Nanobody mutations against a glycosyltransferase family 4 protein

The target is a glycosyltransferase family 4 protein from uncultured Acetatifactor sp.: MQKHLGGYDRDEESLTVRLKTKNRERVSRYVFVGRIESLKGIELLLRAWKQVEKNQGEDAPKLMVCGMGPMEEWCKDYIEINDLKTVEMRGFVPNGEIRRILAESRALILPTQWYEGFPMAILEAYSVGIPVICSDLGNAGSMVVEGVTGLKFRYDSSEDLAYKISLLEDRPFTVSREMVRQYSASANYLQLMEIYRDAVSRVSGSE

The starting nanobody, numbered sequentially, is: QVQLQESGGGLVQAGGSLRLSCAASGNTSGINQMGWYRQAPGKEREFVAAIILGDFTVYADSVKGRFTISRDNAKNTVYLQMNSLKPEDTAVYYCASDSIRYWGQGTQVTVSS

Modelled complex:
Amino acid sequence: MQKHLGGYDRDEESLTVRLKTKNRERVSRYVFVGRIESLKGIELLLRAWKQVEKNQGEDAPKLMVCGMGPMEEWCKDYIEINDLKTVEMRGFVPNGEIRRILAESRALILPTQWYEGFPMAILEAYSVGIPVICSDLGNAGSMVVEGVTGLKFRYDSSEDLAYKISLLEDRPFTVSREMVRQYSASANYLQLMEIYRDAVSRVSGSE
Amino acid sequence: QVQLQESGGGLVQAGGSLRLSCAASGNTSGINQMGWYRQAPGKEREFVAAIILGDFTVYADSVKGRFTISRDNAKNTVYLQMNSLKPEDTAVYYCASDSIRYWGQGTQVTVSS
Repeated sequence: MQKHLGGYDRDEESLTVRLKTKNRERVSRYVFVGRIESLKGIELLLRAWKQVEKNQGEDAPKLMVCGMGPMEEWCKDYIEINDLKTVEMRGFVPNGEIRRILAESRALILPTQWYEGFPMAILEAYSVGIPVICSDLGNAGSMVVEGVTGLKFRYDSSEDLAYKISLLEDRPFTVSREMVRQYSASANYLQLMEIYRDAVSRVSGSE
Repeated sequence: QVQLQESGGGLVQAGGSLRLSCAASGNTSGINQMGWYRQAPGKEREFVAAIILGDFTVYADSVKGRFTISRDNAKNTVYLQMNSLKPEDTAVYYCASDSIRYWGQGTQVTVSS
């Protein structure tokens, strides 16, 4: 006999695995996924992480930075100069592996500094049940429901980002399966609306 | 600087209906999420429903099928139609926008058995 709790079989061994998996499935790790450039907010993120390490010492969570871009050297220099011990620069990570990394993590961090189009990374995080910490800007800010699917920080404040990370460390939560279904049901329409907005912008000459 | 004003609360018998309104004023350009949270005595504030990205609705499991959120774009107003009300729906209902710093003052809903 198997039980569908957490998306796996419900036999007797499944109950034992569920208990152990709960403790191991959500390690204290945060993930950035994106191009390593200023408009994606990597600088603000690392400034916030300096505060996180100062505040929590040896108990500080890990930050995994997945991506490539023109600010990689700046990031490496910043990490070295500030002696950041919990930041891993992973470089390129294939899409299939990103999903697995997210599934094991506490949250995705999307610290965008610009009005991005439809942020598919948010839907990816939700699909594996993890919340998003995002700037209160653009489509990302409008997709995240505070306290339900993530936390929002003032887009220009590394201190507020560090605070939101501390809130999630103190009281972790996941995105419920029901909420994931509601976002998934809308996903095709959301993608179509982005194509339409983009097409209108090109015709009008903006962008 | 956004101001949110809730209205429409009151006392209603179980099984009844109420319609809440939340009007946004001030610097409302760029608001693409509006929604409702509620707080019952002695409990933490909990999510009820939201319109996200200007268009899409999401609901807490406890209210799905009974509550409907809608928006009047011309008036920057969001409505919460609450049907089949239960005593468990008794709470102060708060309106919220994209920015978590802007909340309404709340409107009381009391559902008597």

All structures and binding effects described here are computed predictions; none has been measured.

Does the variant with I52V, F56W and I100T hold the target more firmly than the starting nanobody, the initial template?

Prediction: No, far less firmly. In the template, I52 rests on target Y183, F56 on target S186 and L190, and I100 on target E146. The variant cannot be placed reliably, so its contacts are unknown.

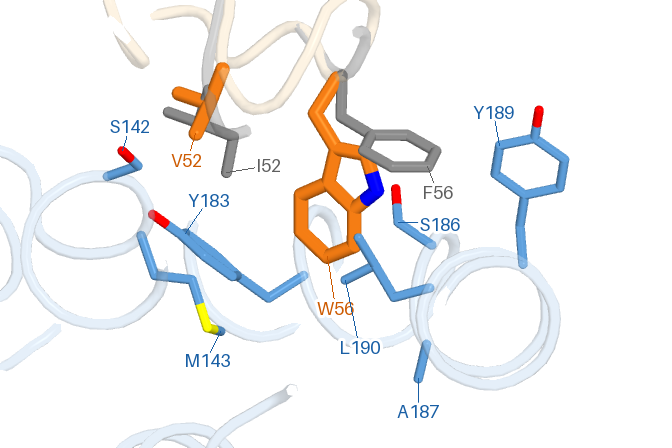
F56W and I52V on the template's pose near target Y183 and L190, with old side chains gray, new ones orange and target residues blue. Only one of the repeated predictions is pictured each time, with dashes for its possible hydrogen bonds; a bond that most other predictions lack is treated as absent in the text.

Are L53V, F56W and I100R together beneficial, detrimental or neutral?

Prediction: Strongly detrimental. L53 touches target N139, S142, M143 and L190, whereas the shorter valine reaches only M143. W56 trades target L190 for Y183, and R100 stays against target E146. The pose shifts, and binder E44 loses its salt bridge to target R171.

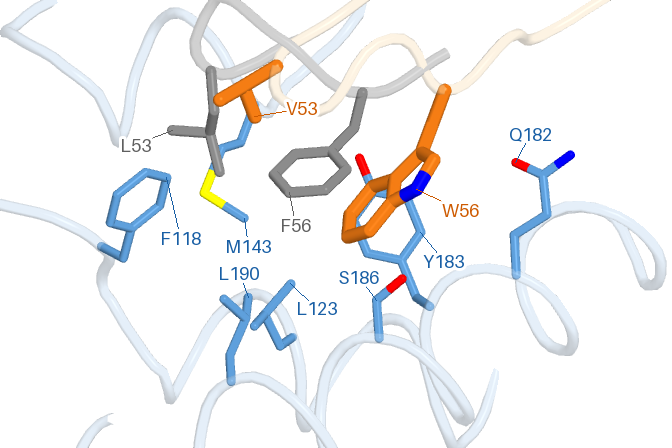
F56W and L53V near target M143, Y183 and S186.

Do Q33L, V58S and D98N weaken or strengthen binding?

Prediction: They weaken it greatly, leaving no dependable pose. Leucine's side chain cannot replace Q33's hydrogen bonds to the target backbone at S142 and V144. Serine offers target M179 and Y183 less nonpolar surface, and N98 alters a hydrogen-bond partner of target S142.

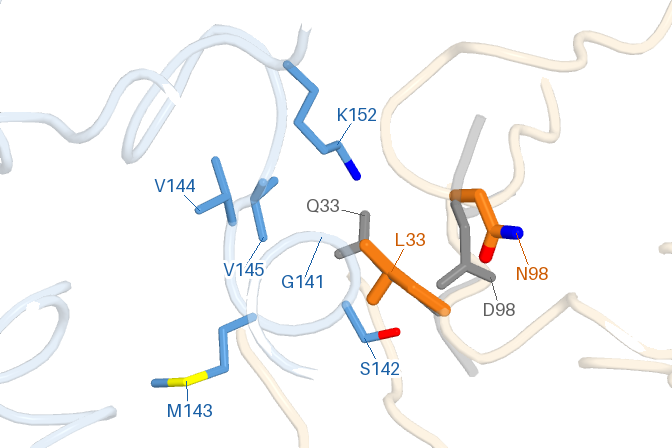
Q33L and D98N on the template's pose near target S142, V144 and K152.

Do V58A and D98E hurt binding?

Prediction: Yes, badly, and the new contacts are uncertain. Alanine may be too small for V58's place against target M179, Q182 and Y183, while glutamate may overshoot D98's bond to target S142.

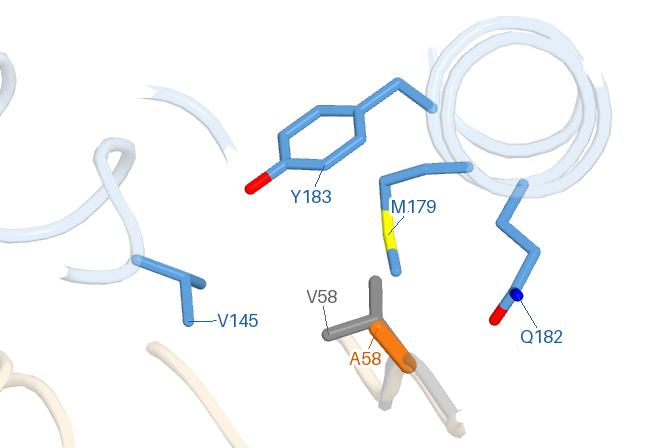
V58A on the template's pose near target M179, Q182 and Y183.

Where does the variant with F56I and T57P belong: stronger binder, weaker binder or no change?

Prediction: Stronger binder, and it becomes the template. In CDR2, I56 keeps target S186 and L190 and adds Y189, suggesting that a branched aliphatic group suits this helix. P57, like threonine, only grazes target Q182 but may stiffen the loop. Binder R101 gains a salt bridge to target D136, while D98 loses its hydrogen bond to target S142.

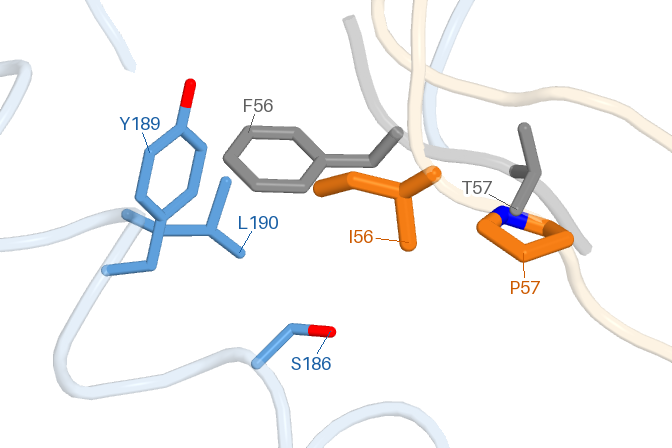
F56I and T57P near target S186, Y189 and L190.

Would you expect D55T, S97Y and I100V to loosen the binder's hold?

Prediction: No, they tighten it, and all three join the template. T55 gives up a hydrogen bond to target Y189, Y97 makes no lasting target contact, and V100 keeps target E146 but leaves K152. The pose shifts, settling binder I31 against target D136, G141 and S142. Target E178 loses both a repulsion with binder D61 and a salt bridge with binder K64. The benefit may therefore be indirect.

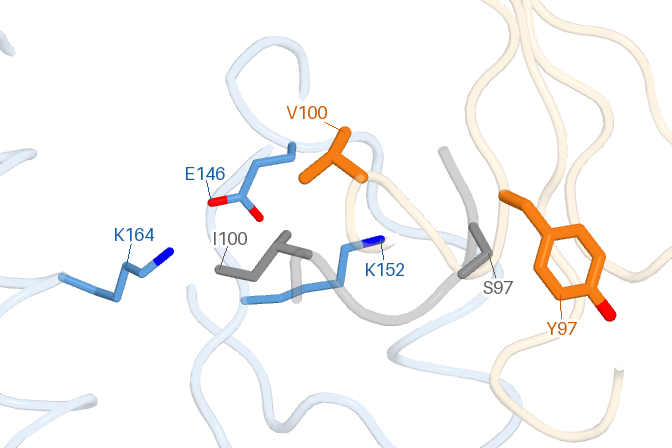
I100V and S97Y with target E146, K152 and K164.

Do Q33N, L53F and S99K leave the target more firmly bound than this template does?

Prediction: No, much less firmly, with no trustworthy pose. N33 shortens a side chain that bonds to the target backbone, and F53 may fit target F118, N139 and M143 differently from leucine. K99 puts a positive charge where serine bonds to the positive target K152.

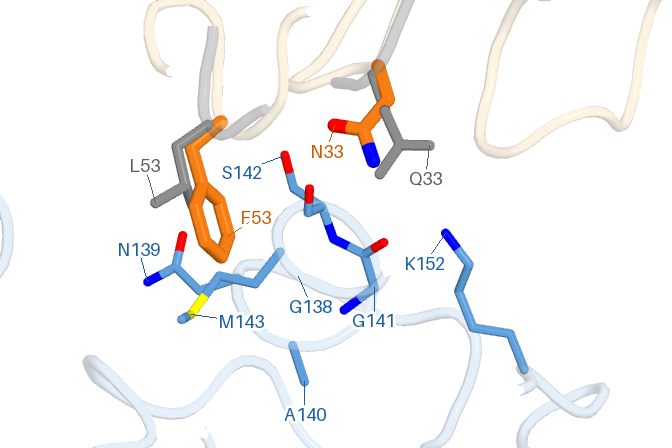
L53F and Q33N on the template's pose near target N139, S142 and M143.

Which label fits T55D with Y97S: beneficial, detrimental or neutral?

Prediction: Highly detrimental. Restoring these starting residues leaves no reliable pose, so V100 alone seems not to account for the earlier gain. Neither T55 nor Y97 touches the target steadily, and contacts do not explain why one or both matter.

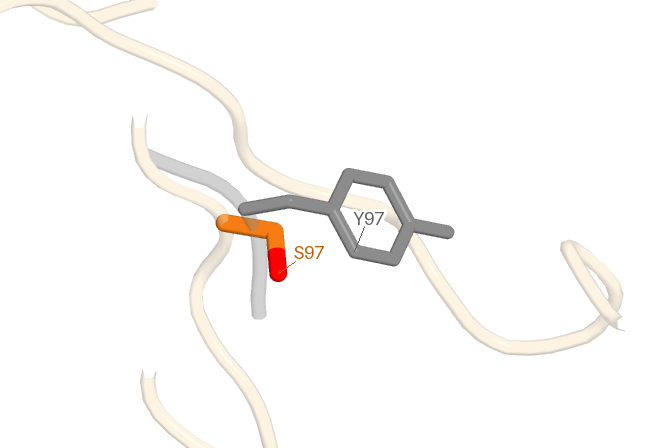
Y97S on the template's pose, with no target residue near enough to draw.

Do I56F and V100Q weaken or strengthen binding?

Prediction: They weaken it. F56 keeps target Y189 and L190 and adds S186, while Q100 still meets target E146. Binder D61 loses a hydrogen bond to target S176, but packing grows elsewhere, so the contacts offer no clear explanation.

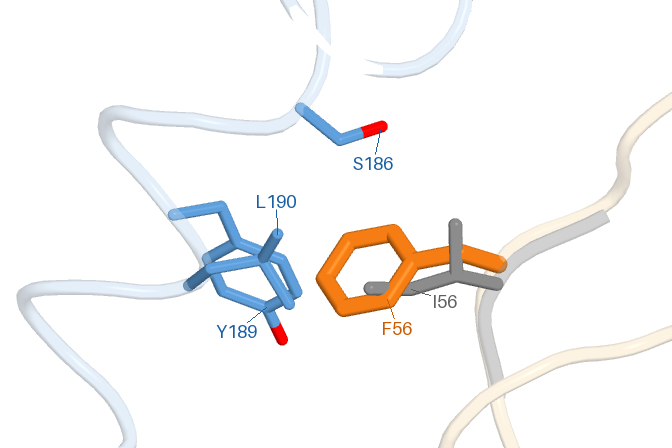
I56F near target S186, Y189 and L190.

Do Q33I and I52S hurt binding?

Prediction: Yes, severely, and no settled pose emerges. Isoleucine lacks the amide with which Q33 bonds to the target backbone. Serine probably cannot fill I52's place against target S142, M143 and Y183.

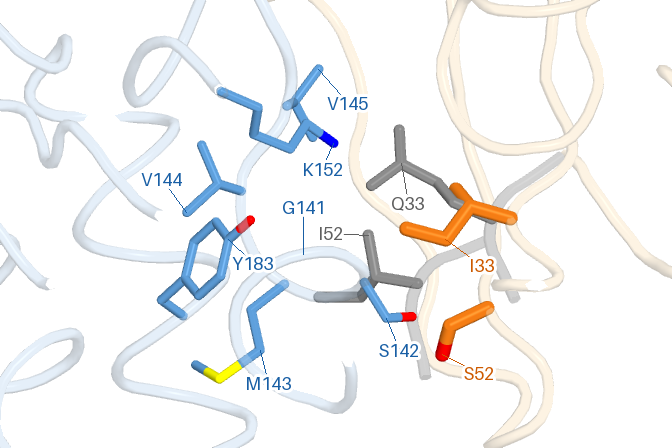
Q33I and I52S on the template's pose near target S142, M143 and Y183.

Do N32T and V58S give a stronger binder, a weaker binder or no change?

Prediction: A much weaker binder, with uncertain placement. N32 bonds to target S142 through its own backbone, which threonine might reshape. S58 probably sacrifices valine's packing against target Y183.

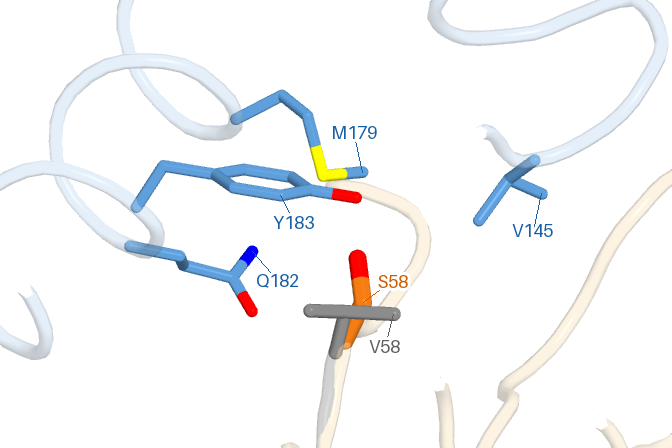
V58S on the template's pose near target M179, Q182 and Y183.

Would you expect I31V, L53Y and Y59F to loosen the hold?

Prediction: Yes, they loosen it. V31 only brushes the target, losing isoleucine's packing against target D136, G141 and S142, and binder N32 loses its bond to target S142. These losses may outweigh Y53's added contact with target L190 and hydrogen bond to target E194. F59 retains its backbone bond to target Q182.

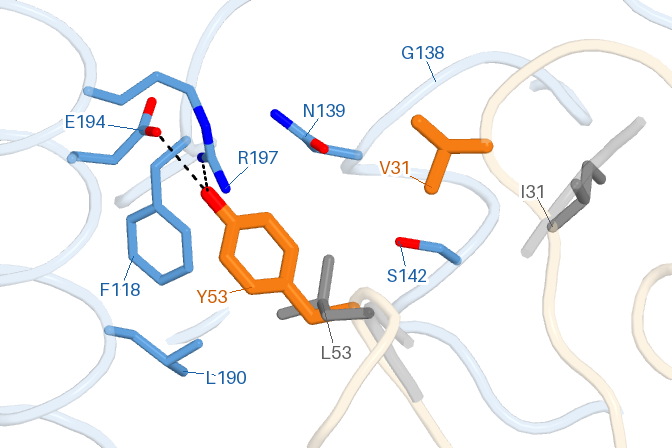
L53Y and I31V near target S142, L190 and E194.

Is the target held more firmly with N32Y, P57R and Y59G?

Prediction: No, far less firmly, and the pose is unresolved. In the template, the backbones of N32 and Y59 bond to target S142 and Q182, respectively. A bulky Y32 might disturb the first bond, while removing proline and adding glycine could slacken CDR2 around the second.

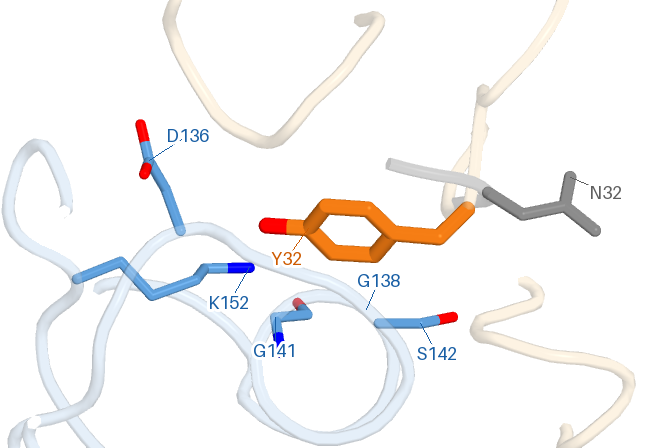
N32Y on the template's pose near target D136, G141 and S142.

Is Y59N with S99Y beneficial, detrimental or neutral?

Prediction: Very detrimental. N59 keeps the backbone bond to target Q182, but Y99 replaces serine's hydrogen bond to target K152 with packing against that lysine and target D136. Binder I31 loses target D136 and S142, perhaps displaced by the ring.

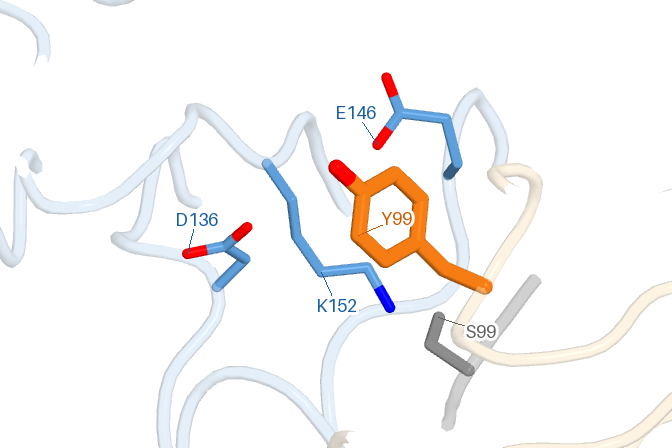
S99Y near target D136, E146 and K152.

Do L53T and Y59R weaken or strengthen binding?

Prediction: They weaken it sharply. Both positions keep their backbone bonds, but the smaller, polar T53 loses target F118 and N139, packing only against M143. This echoes V53 and suggests that the site needs reach. Binder V58 also loses target Y183.

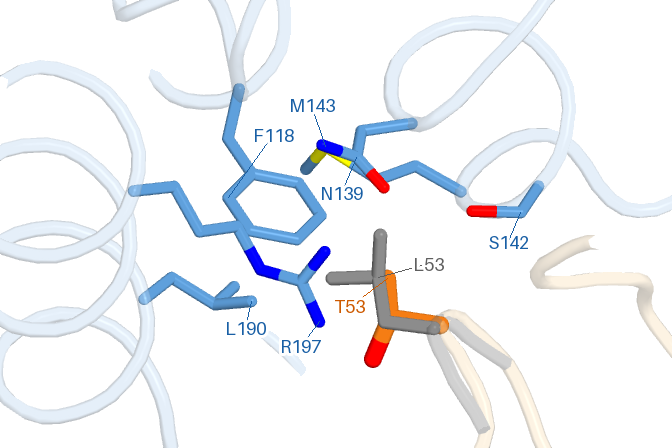
L53T near target F118, N139 and M143.

Do I31N and Q33F hurt binding?

Prediction: Yes, they hurt it. The polar N31 merely skims target D136, G141 and S142. In a shifted pose, F33 lies against target S142 and V145 without glutamine's hydrogen bonds. Either mutation could be responsible.

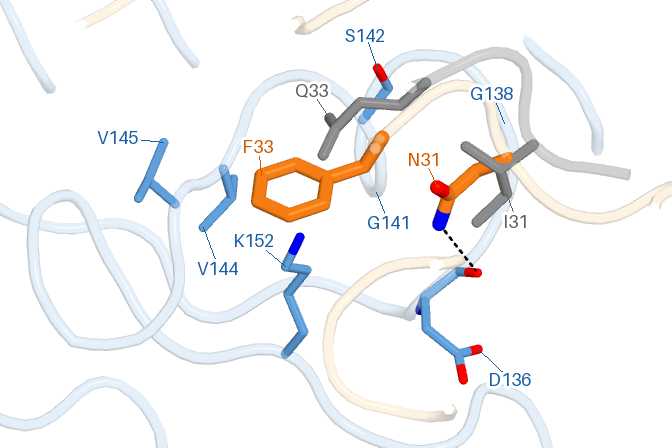
Q33F and I31N near target D136, S142 and V145.

How would you sort Q33N with G54S: stronger binder, weaker binder or no change?

Prediction: A far weaker binder. N33 preserves the bonds to the target backbone at S142 and V144, and S54, like glycine, hardly meets target S142. However, the pose moves and binder I31 loses its packing, possibly to accommodate the shorter amide or the added serine side chain.

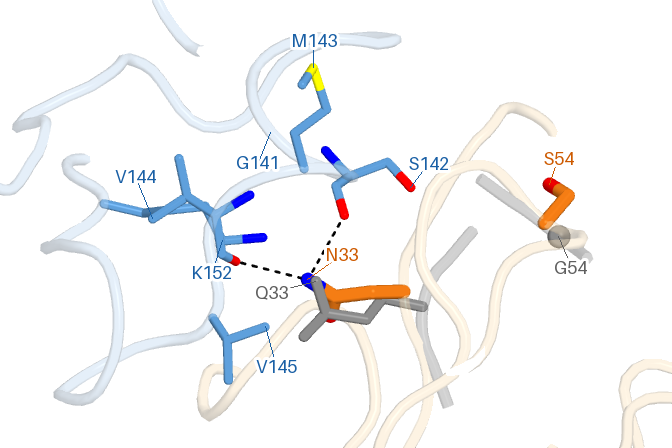
Q33N and G54S near target G141, S142 and V144.

The best design carries D55T, F56I, T57P, S97Y and I100V, and is predicted to bind far better than the start, with a confidently modelled interface: QVQLQESGGGLVQAGGSLRLSCAASGNTSGINQMGWYRQAPGKEREFVAAIILGTIPVYADSVKGRFTISRDNAKNTVYLQMNSLKPEDTAVYYCAYDSVRYWGQGTQVTVSS

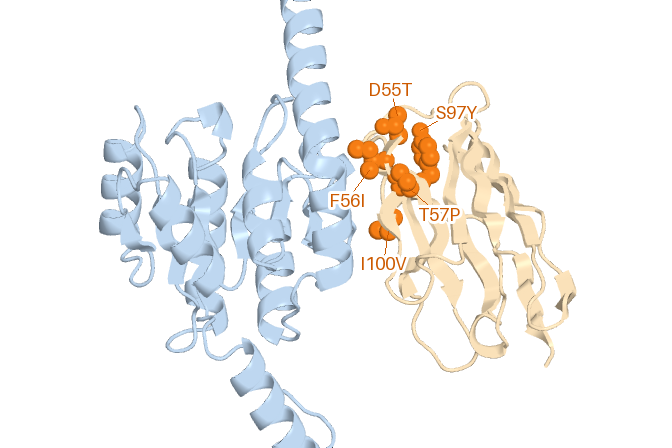
The final complex, with the target pale blue, the binder pale orange and the mutated side chains as orange spheres.

What does this target want from a binder? The predictions favor aliphatic packing around a few hydrogen bonds. Binder I31, I52 and L53 cover the region around target S142 and M143, while I56 meets target Y189 and L190 and V58 meets target Y183. Binder Q33 supplies an amide for the target backbone, the small S99 bonds to target K152, and the positive R101 pairs with target D136. Binder N32 and Y59 add bonds through their backbones.

The predictions also favor keeping binder T55, P57 and Y97, despite their scant contact with the target. They disfavor variants that shrink binder positions 31, 52, 53 or 58, replace Q33, or put large side chains at 56 or 99. Because every variant combines mutations, each single-position preference remains an inference.